# A nanobody against Staphostatin B

The surface of Staphostatin B covered by this nanobody consisted mostly of β-strands, with aromatic and aliphatic side chains lying among acidic and small polar residues. All structures and outcomes below came from computer prediction, and none was measured.

Target sequence: MDKININVKYLESLSKAEEELLNHFKGEWISQDDSLSVNIRILFAEPSDLEDIYDIKTISTTDNELTLSQTSTQDFVVCLKKKDLQHISYEVMDIEGIGSSKPYLLEKG

Starting nanobody: QVQLQESGGGLVQPGGSLRLSCIASGRGVNKMNKGWFRQVPGKERTFVSGILVKLGVPYYVNSVKGRFTISRDRAKNTVYLQMNSLKPEDTAVYYCAAGPKILKYEYWGQGTQVTVSS

The two are predicted to dock like this:
Amino acid sequence: MDKININVKYLESLSKAEEELLNHFKGEWISQDDSLSVNIRILFAEPSDLEDIYDIKTISTTDNELTLSQTSTQDFVVCLKKKDLQHISYEVMDIEGIGSSKPYLLEKG
Amino acid sequence: QVQLQESGGGLVQPGGSLRLSCIASGRGVNKMNKGWFRQVPGKERTFVSGILVKLGVPYYVNSVKGRFTISRDRAKNTVYLQMNSLKPEDTAVYYCAAGPKILKYEYWGQGTQVTVSS
């Protein structure tokens, strides 16, 4: 099982609806075949010793979608979409949009 | 020192399939991003597909997505590229590459020729 940590910087300018959507993505999400675990955390202060810190690039309550870019590099965009209370999709795209991973369906762990 | 050895290239008709292999050896190579590039004579190498270690996913350029599948055998330090529905524009030398950063590859194999023609 690959275990991935995604640390999202809190953004004070989010609306209440946007915060609710962001909070839906928090926690551990596991692929159906147990090959991938993605743990999503929200950081309220910028810790100097964490790796893989992400900024919110876009958030859409209409599309139930959150896109993230790495703070230290901006090679890839992580796209998260709420499917239901127990499922999200997880997809990785490059910043130029010339390629992507496949979407992964993840279940709340 | 990191070494990469490709195999599996050849001549195939349009619509056919090939499976490329890349055996990786050396210190730290199992923690590196690994991927496939291809090069047509007179042009720069272009990215095809990779395994993004820190994001836990295979990644594809749009022109091969749905036709090519990248996979790995961690026990053998081997990366595979299954190439289906091959087209003449897939004709190129295919290189295996590895590096610690996404899309910045420091180590390269010798290349294996893939030719798709009638």

Residues are numbered sequentially along each chain, without an antibody numbering scheme, and belong to the binder unless marked as the target's.

At the start, L52, L55, V57 and Y59 of CDR2 lay across target F76, Y90, V92 and Y104. From CDR3, I102 and L103 also met target F76. Each variant was built on the running best and compared with it.

## L55H, K101R and K104Y

With L55H in CDR2 and K101R and K104Y in CDR3, the modelled interface deteriorated sharply, and no reliable binding arrangement emerged. Neither lysine had made a lasting contact, whereas L55 had rested on target F76 and V92. A polar histidine may have suited that hydrophobic patch poorly.

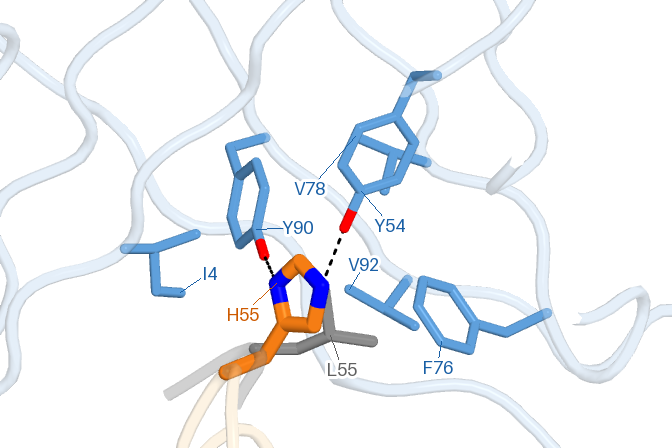
L55H near target F76, Y90 and V92, with the old side chain gray, the new one orange and target residues blue. Each close-up shows one of several predicted models, with close polar atoms joined by dashes; some don't hold up in repeat predictions, and the text doesn't count them.

## L55F and I102T

L55F and I102T strengthened the modelled interaction, and this variant became the running best. F55 kept leucine's contacts, including a hydrogen bond from its backbone to target Y90, and also reached target V78. T102 still touched target F76, while K54 lost a salt bridge to target E51. The larger ring plausibly filled the patch better, although neither substitution was tested alone.

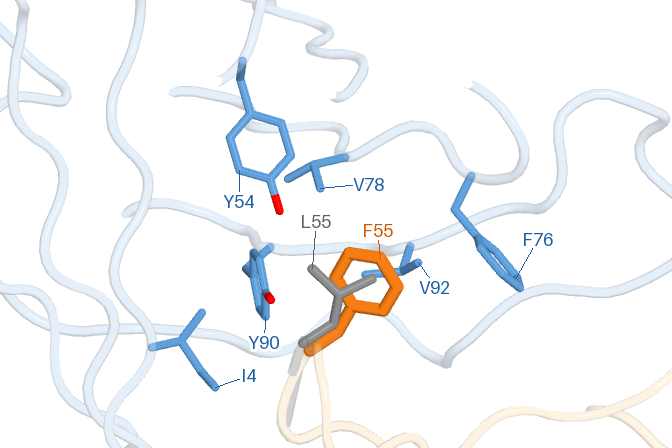
L55F beside target F76, V78, Y90 and V92.

## F55Y, G56A and Y59G

F55Y, G56A and Y59G, all in CDR2, made the modelled interaction much weaker, leaving its geometry uncertain. Y59 had lain along target F76, D94, G99 and S100, and glycine had no side chain to replace it. A hydroxyl at 55 or a methyl at 56, which had only grazed the target, may have added to the cost.

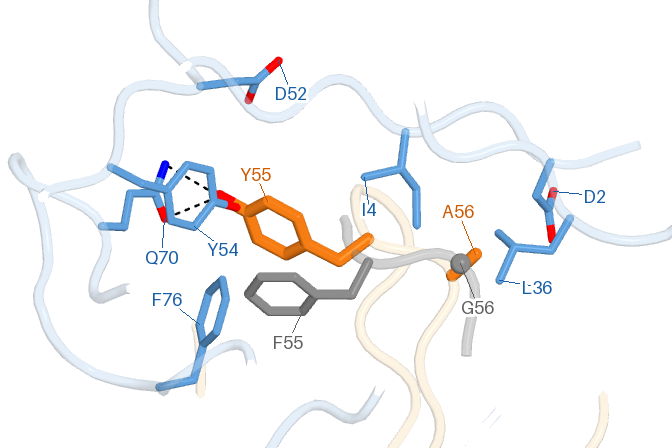
F55Y and G56A with target D2, I4, L36, Y54 and F76.

## P58D, K101S and L103F

After P58D in CDR2 and K101S and L103F in CDR3, the modelled interface improved greatly, and all three were carried forward. P58 had leaned on target Y104, whereas D58 hydrogen-bonded to it through its backbone. Proline lacks a backbone NH, so replacing it may have allowed this bond. F103 met target F76 as leucine had, and position 101 remained without a stable contact. Elsewhere, K54 gained contact with target Q70, and Y59 with target V92.

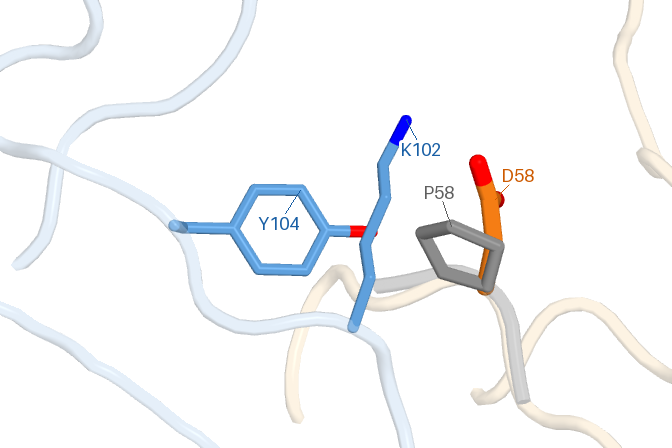
P58D next to target K102 and Y104.

## G28S, N33D and Y105P

G28S and N33D in CDR1, with Y105P in CDR3, gave a stronger modelled interaction and a new running best. None of these positions touched the target consistently before or after, so any effect was probably indirect. F103 now reached target D94 and I98, and framework F47 also met target I98. Framework N62 lost its backbone-directed hydrogen bonds to target G97 and to the backbone partner at target I98, and K65 lost a salt bridge to target E91.

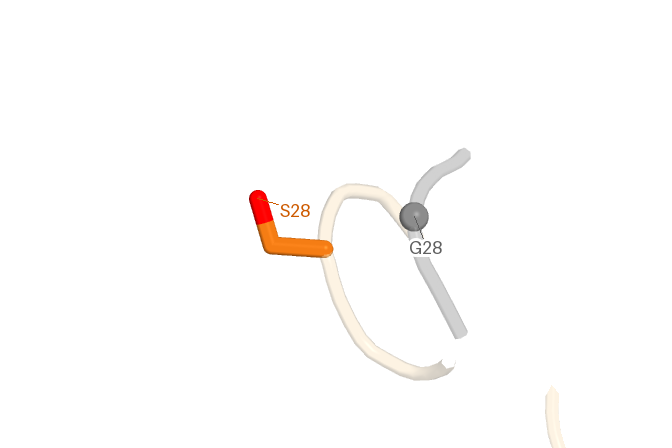
G28S, with no target residue close enough to be drawn.

## K54R, Y59R and F103Y

When K54R, Y59R and F103Y were combined, the modelled interface deteriorated severely. R54 and R59 formed salt bridges with target D75 and D94, respectively. However, R59 covered less surface than tyrosine, losing target V92, M93, G99 and S101. Y103 left target F76, D94 and I98 for target D75. The new charge pairs apparently could not repay the lost packing.

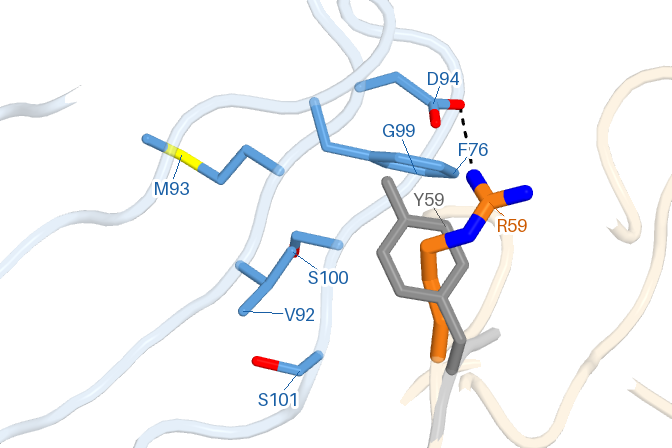
Y59R among target F76, V92, D94, G99 and S100.

## D58E, Y59L and T102I

D58E, Y59L and T102I left the modelled interaction far weaker. E58 still hydrogen-bonded to target Y104, though no longer through its own backbone, and I102 lost touch with target F76. L59 retained only target G99 and S100. Leucine offers neither a ring nor a hydroxyl, so hydrophobicity alone seemed insufficient at 59.

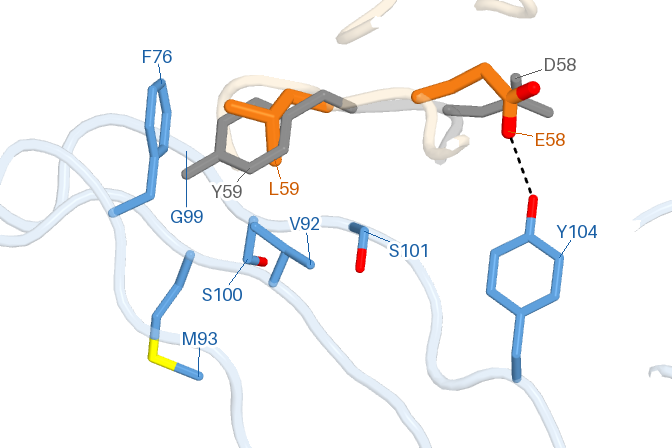
Y59L and D58E with target F76, G99, S100 and Y104.

## V57Y and Y59T

V57Y with Y59T caused a large deterioration of the modelled interface, and the binder could not be placed with confidence. V57 had nestled among target Y90, V92, S101 and Y104. Tyrosine may have fitted there awkwardly, while threonine was probably too short to span the surface under Y59.

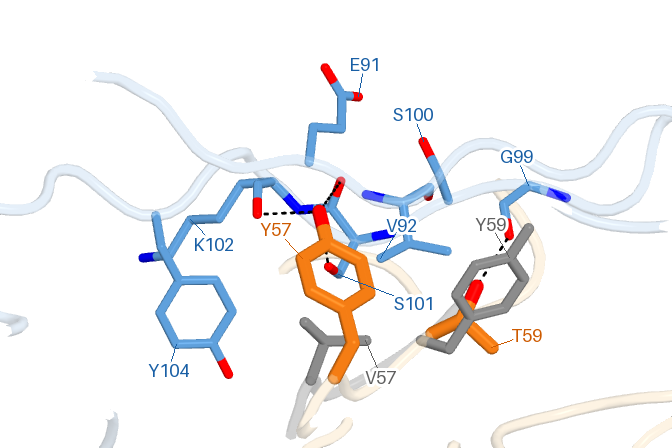
V57Y and Y59T near target V92, G99, S100 and Y104.

## F55Y, V57D and D58R

With F55Y, V57D and D58R, the modelled interaction weakened drastically, and no dependable complex was predicted. The variant added a hydroxyl at 55 and a charge at 57, both previously nonpolar neighbors of target V92, and reversed the charge at 58. Burying polar groups without partners is costly, which may explain the result.

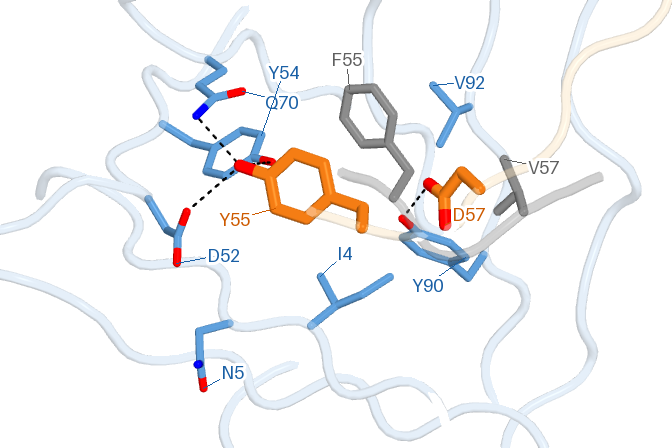
F55Y and V57D beside target Y54, Y90 and V92.

## K54G, G56L and F103N

K54G, G56L and F103N produced a much weaker modelled interaction. L56 pressed against target D2, K3, I4 and L36, gaining more contact than glycine had made. But G54 gave up lysine's hydrogen bond to target Q70, and N103 traded packing on target F76, D94 and I98 for a hydrogen bond to target D75. Y59 also slipped off target V92 and S101, suggesting that gains at the edge came with losses at the center.

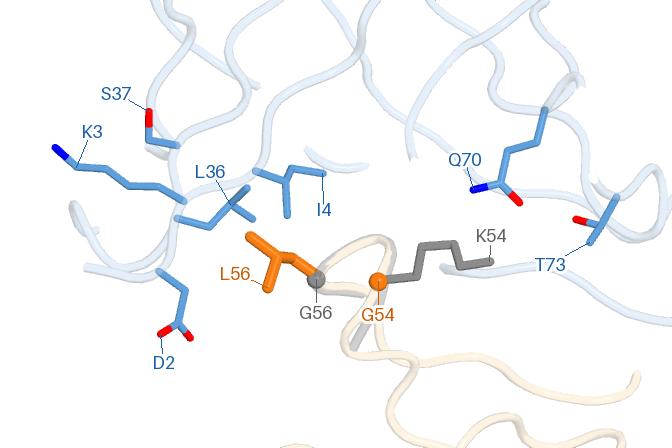
G56L and K54G with target D2, I4, L36 and Q70.

## D58N and P100H

D58N and P100H left the modelled interface essentially unchanged, and the running best stayed in place. N58 preserved the backbone hydrogen bond to target Y104, and CDR3 position 100 made no lasting contact as either residue. This suggested that a negative charge at 58 was dispensable.

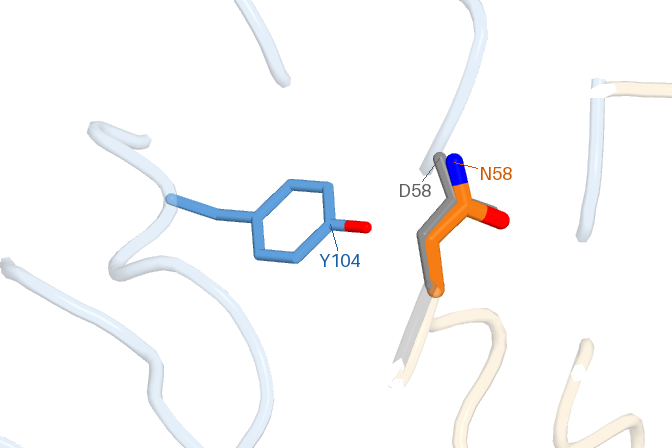
D58N beside target Y104.

## F55H, D58N and T102M

Under F55H, D58N and T102M, the modelled interface deteriorated markedly. H55 kept the backbone bond to target Y90 but lost target Y54 and V78, which F55 had reached. M102 no longer met target F76, and F103 left target I98. N58 kept its backbone bond and had been tolerated before, making the other two substitutions the likelier causes.

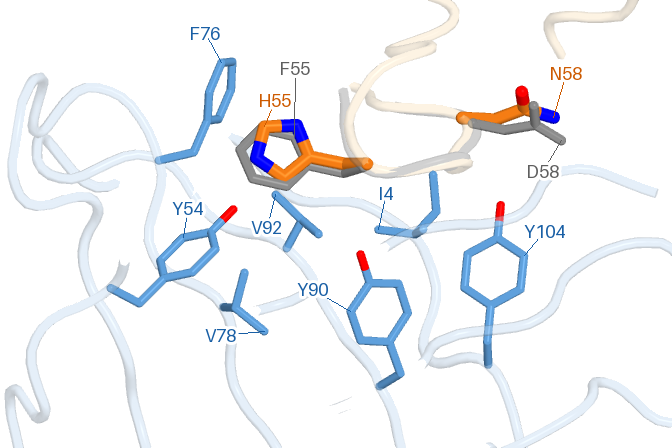
F55H and D58N with target Y54, F76, V78 and Y104.

## F55L, G56P and V57I

F55L, G56P and V57I greatly weakened the modelled interaction. L55 lost target Y54 and F76, P56 rested on target D2 and I4, and I57 exchanged target Y90 and S101 for target L36. The backbone bonds from 55 and 58 both disappeared. Proline's constrained backbone may have reshaped CDR2, though its role was not isolated.

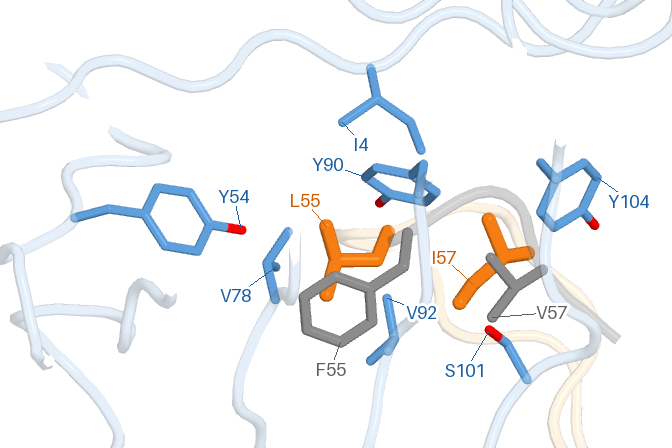
F55L and V57I near target I4, V78, V92 and Y104.

## K54V, V57Q and Y59M

Following K54V, V57Q and Y59M, the modelled interface deteriorated steeply, with no trustworthy placement of the binder. Valine could not reproduce lysine's hydrogen bond to target Q70, glutamine brought polarity to a largely hydrophobic site, and methionine lacked tyrosine's ring and hydroxyl. Any of these could have contributed.

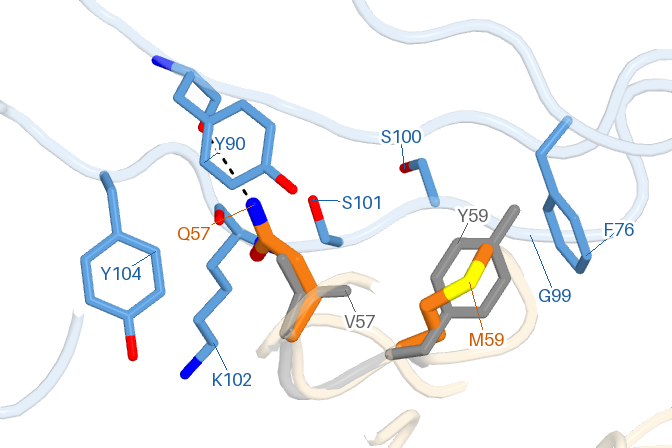
Y59M and V57Q with target F76, Y90, S100 and Y104.

## V57I, Y59E and F103A

V57I, Y59E and F103A gave a far weaker modelled interaction and no convincing docked structure. Isoleucine enlarged 57 only a little, but the other substitutions removed two rings that had flanked target F76 and D94. Glutamate at 59 may also have been repelled by that aspartate.

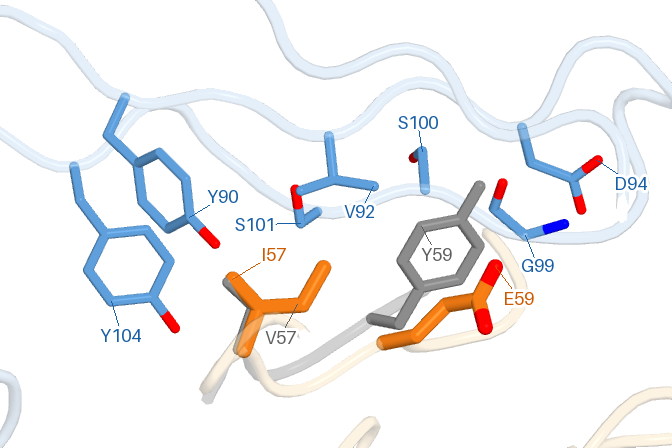
Y59E and V57I among target Y90, V92, D94 and Y104.

## L52V, K54Q and F103R

With L52V, K54Q and F103R, the modelled interaction got weaker. The shorter V52 fell away from target F76, while Q54 kept a hydrogen bond to target Q70. R103 formed salt bridges with target D75 and D94 but lost target F76 and I98, and Y59 lost target V92 and S101. Once more, charge pairing seemed a poor exchange for packing.

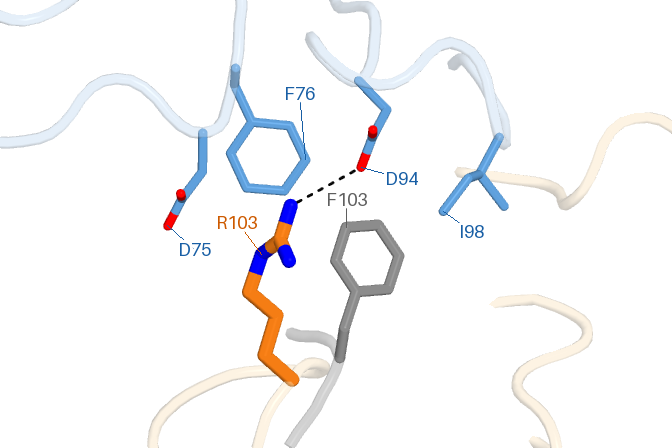
F103R near target D75, F76, D94 and I98.

## L52Y, K54N and Y59R

L52Y, K54N and Y59R brought a major deterioration of the modelled interface, and the binder's position became uncertain. L52 and Y59 had both touched target F76, and K54 had bonded to target Q70. Arginine at 59 had earlier covered less surface than tyrosine, so that shortfall may have recurred.

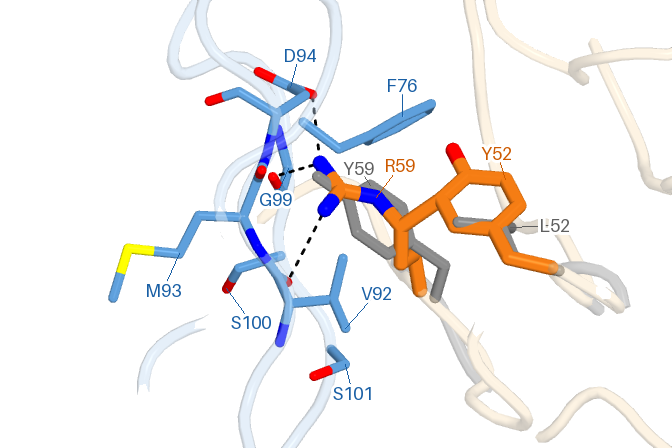
Y59R and L52Y with target F76, V92 and D94.

## L52F, F55L and V57Y

After L52F, F55L and V57Y, the modelled interaction was much weaker. F52 added contact with target V92, and Y57 hydrogen-bonded to target S101 and the backbone of target K102. Meanwhile, L55 lost target Y54, Y59 lost target F76, and D58 lost its bond to target Y104. The bulkier residues may have displaced their neighbors.

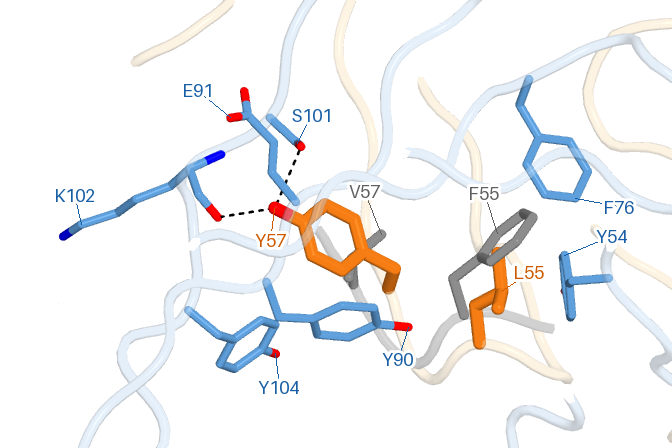
F55L and V57Y beside target F76, Y90, S101 and Y104.

## The resulting design

The best design overall carried G28S, N33D, L55F, P58D, K101S, I102T, L103F and Y105P. Its modelled interface was confidently predicted and greatly improved over the start.

Final nanobody: QVQLQESGGGLVQPGGSLRLSCIASGRSVNKMDKGWFRQVPGKERTFVSGILVKFGVDYYVNSVKGRFTISRDRAKNTVYLQMNSLKPEDTAVYYCAAGPSTFKPEYWGQGTQVTVSS

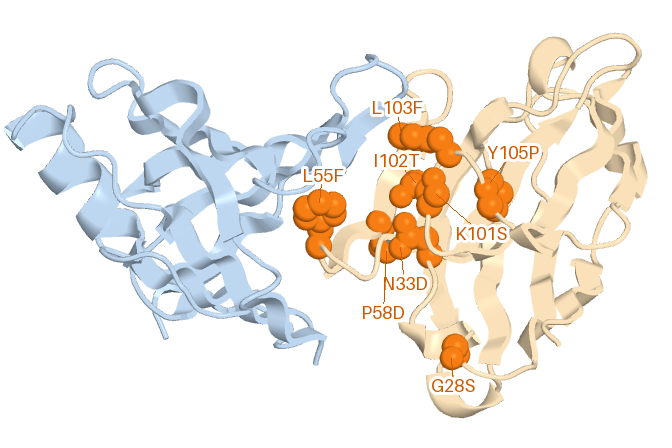
The final complex, with the target pale blue, the binder pale orange and side chains that differ from the start as orange spheres.

## What this target wants from a binder

The predictions favored a closely fitted CDR2, although substitutions always came in groups, so individual preferences remain inferences. Position 55 favored phenylalanine over target Y54, F76, V78 and V92, followed by glycine at 56 and a compact valine at 57. Position 58 accepted aspartate or asparagine, with its backbone bonded to target Y104. Tyrosine at 59 combined broad packing with hydrogen bonds to target D94 and G99, and every variant replacing it fared far worse.

Around this core, the predictions favored L52, T102 and F103 against target F76, and K54 against target Q70. Framework F47, Y60 and K65 held target residues 98 to 101, while R72 and R74 paired with target D2, though these positions were never varied. The changes to avoid, as modelled, were polar side chains at 55, extra bulk or polarity at 57, larger residues at 56, and trading the rings at 59 or 103 for salt bridges.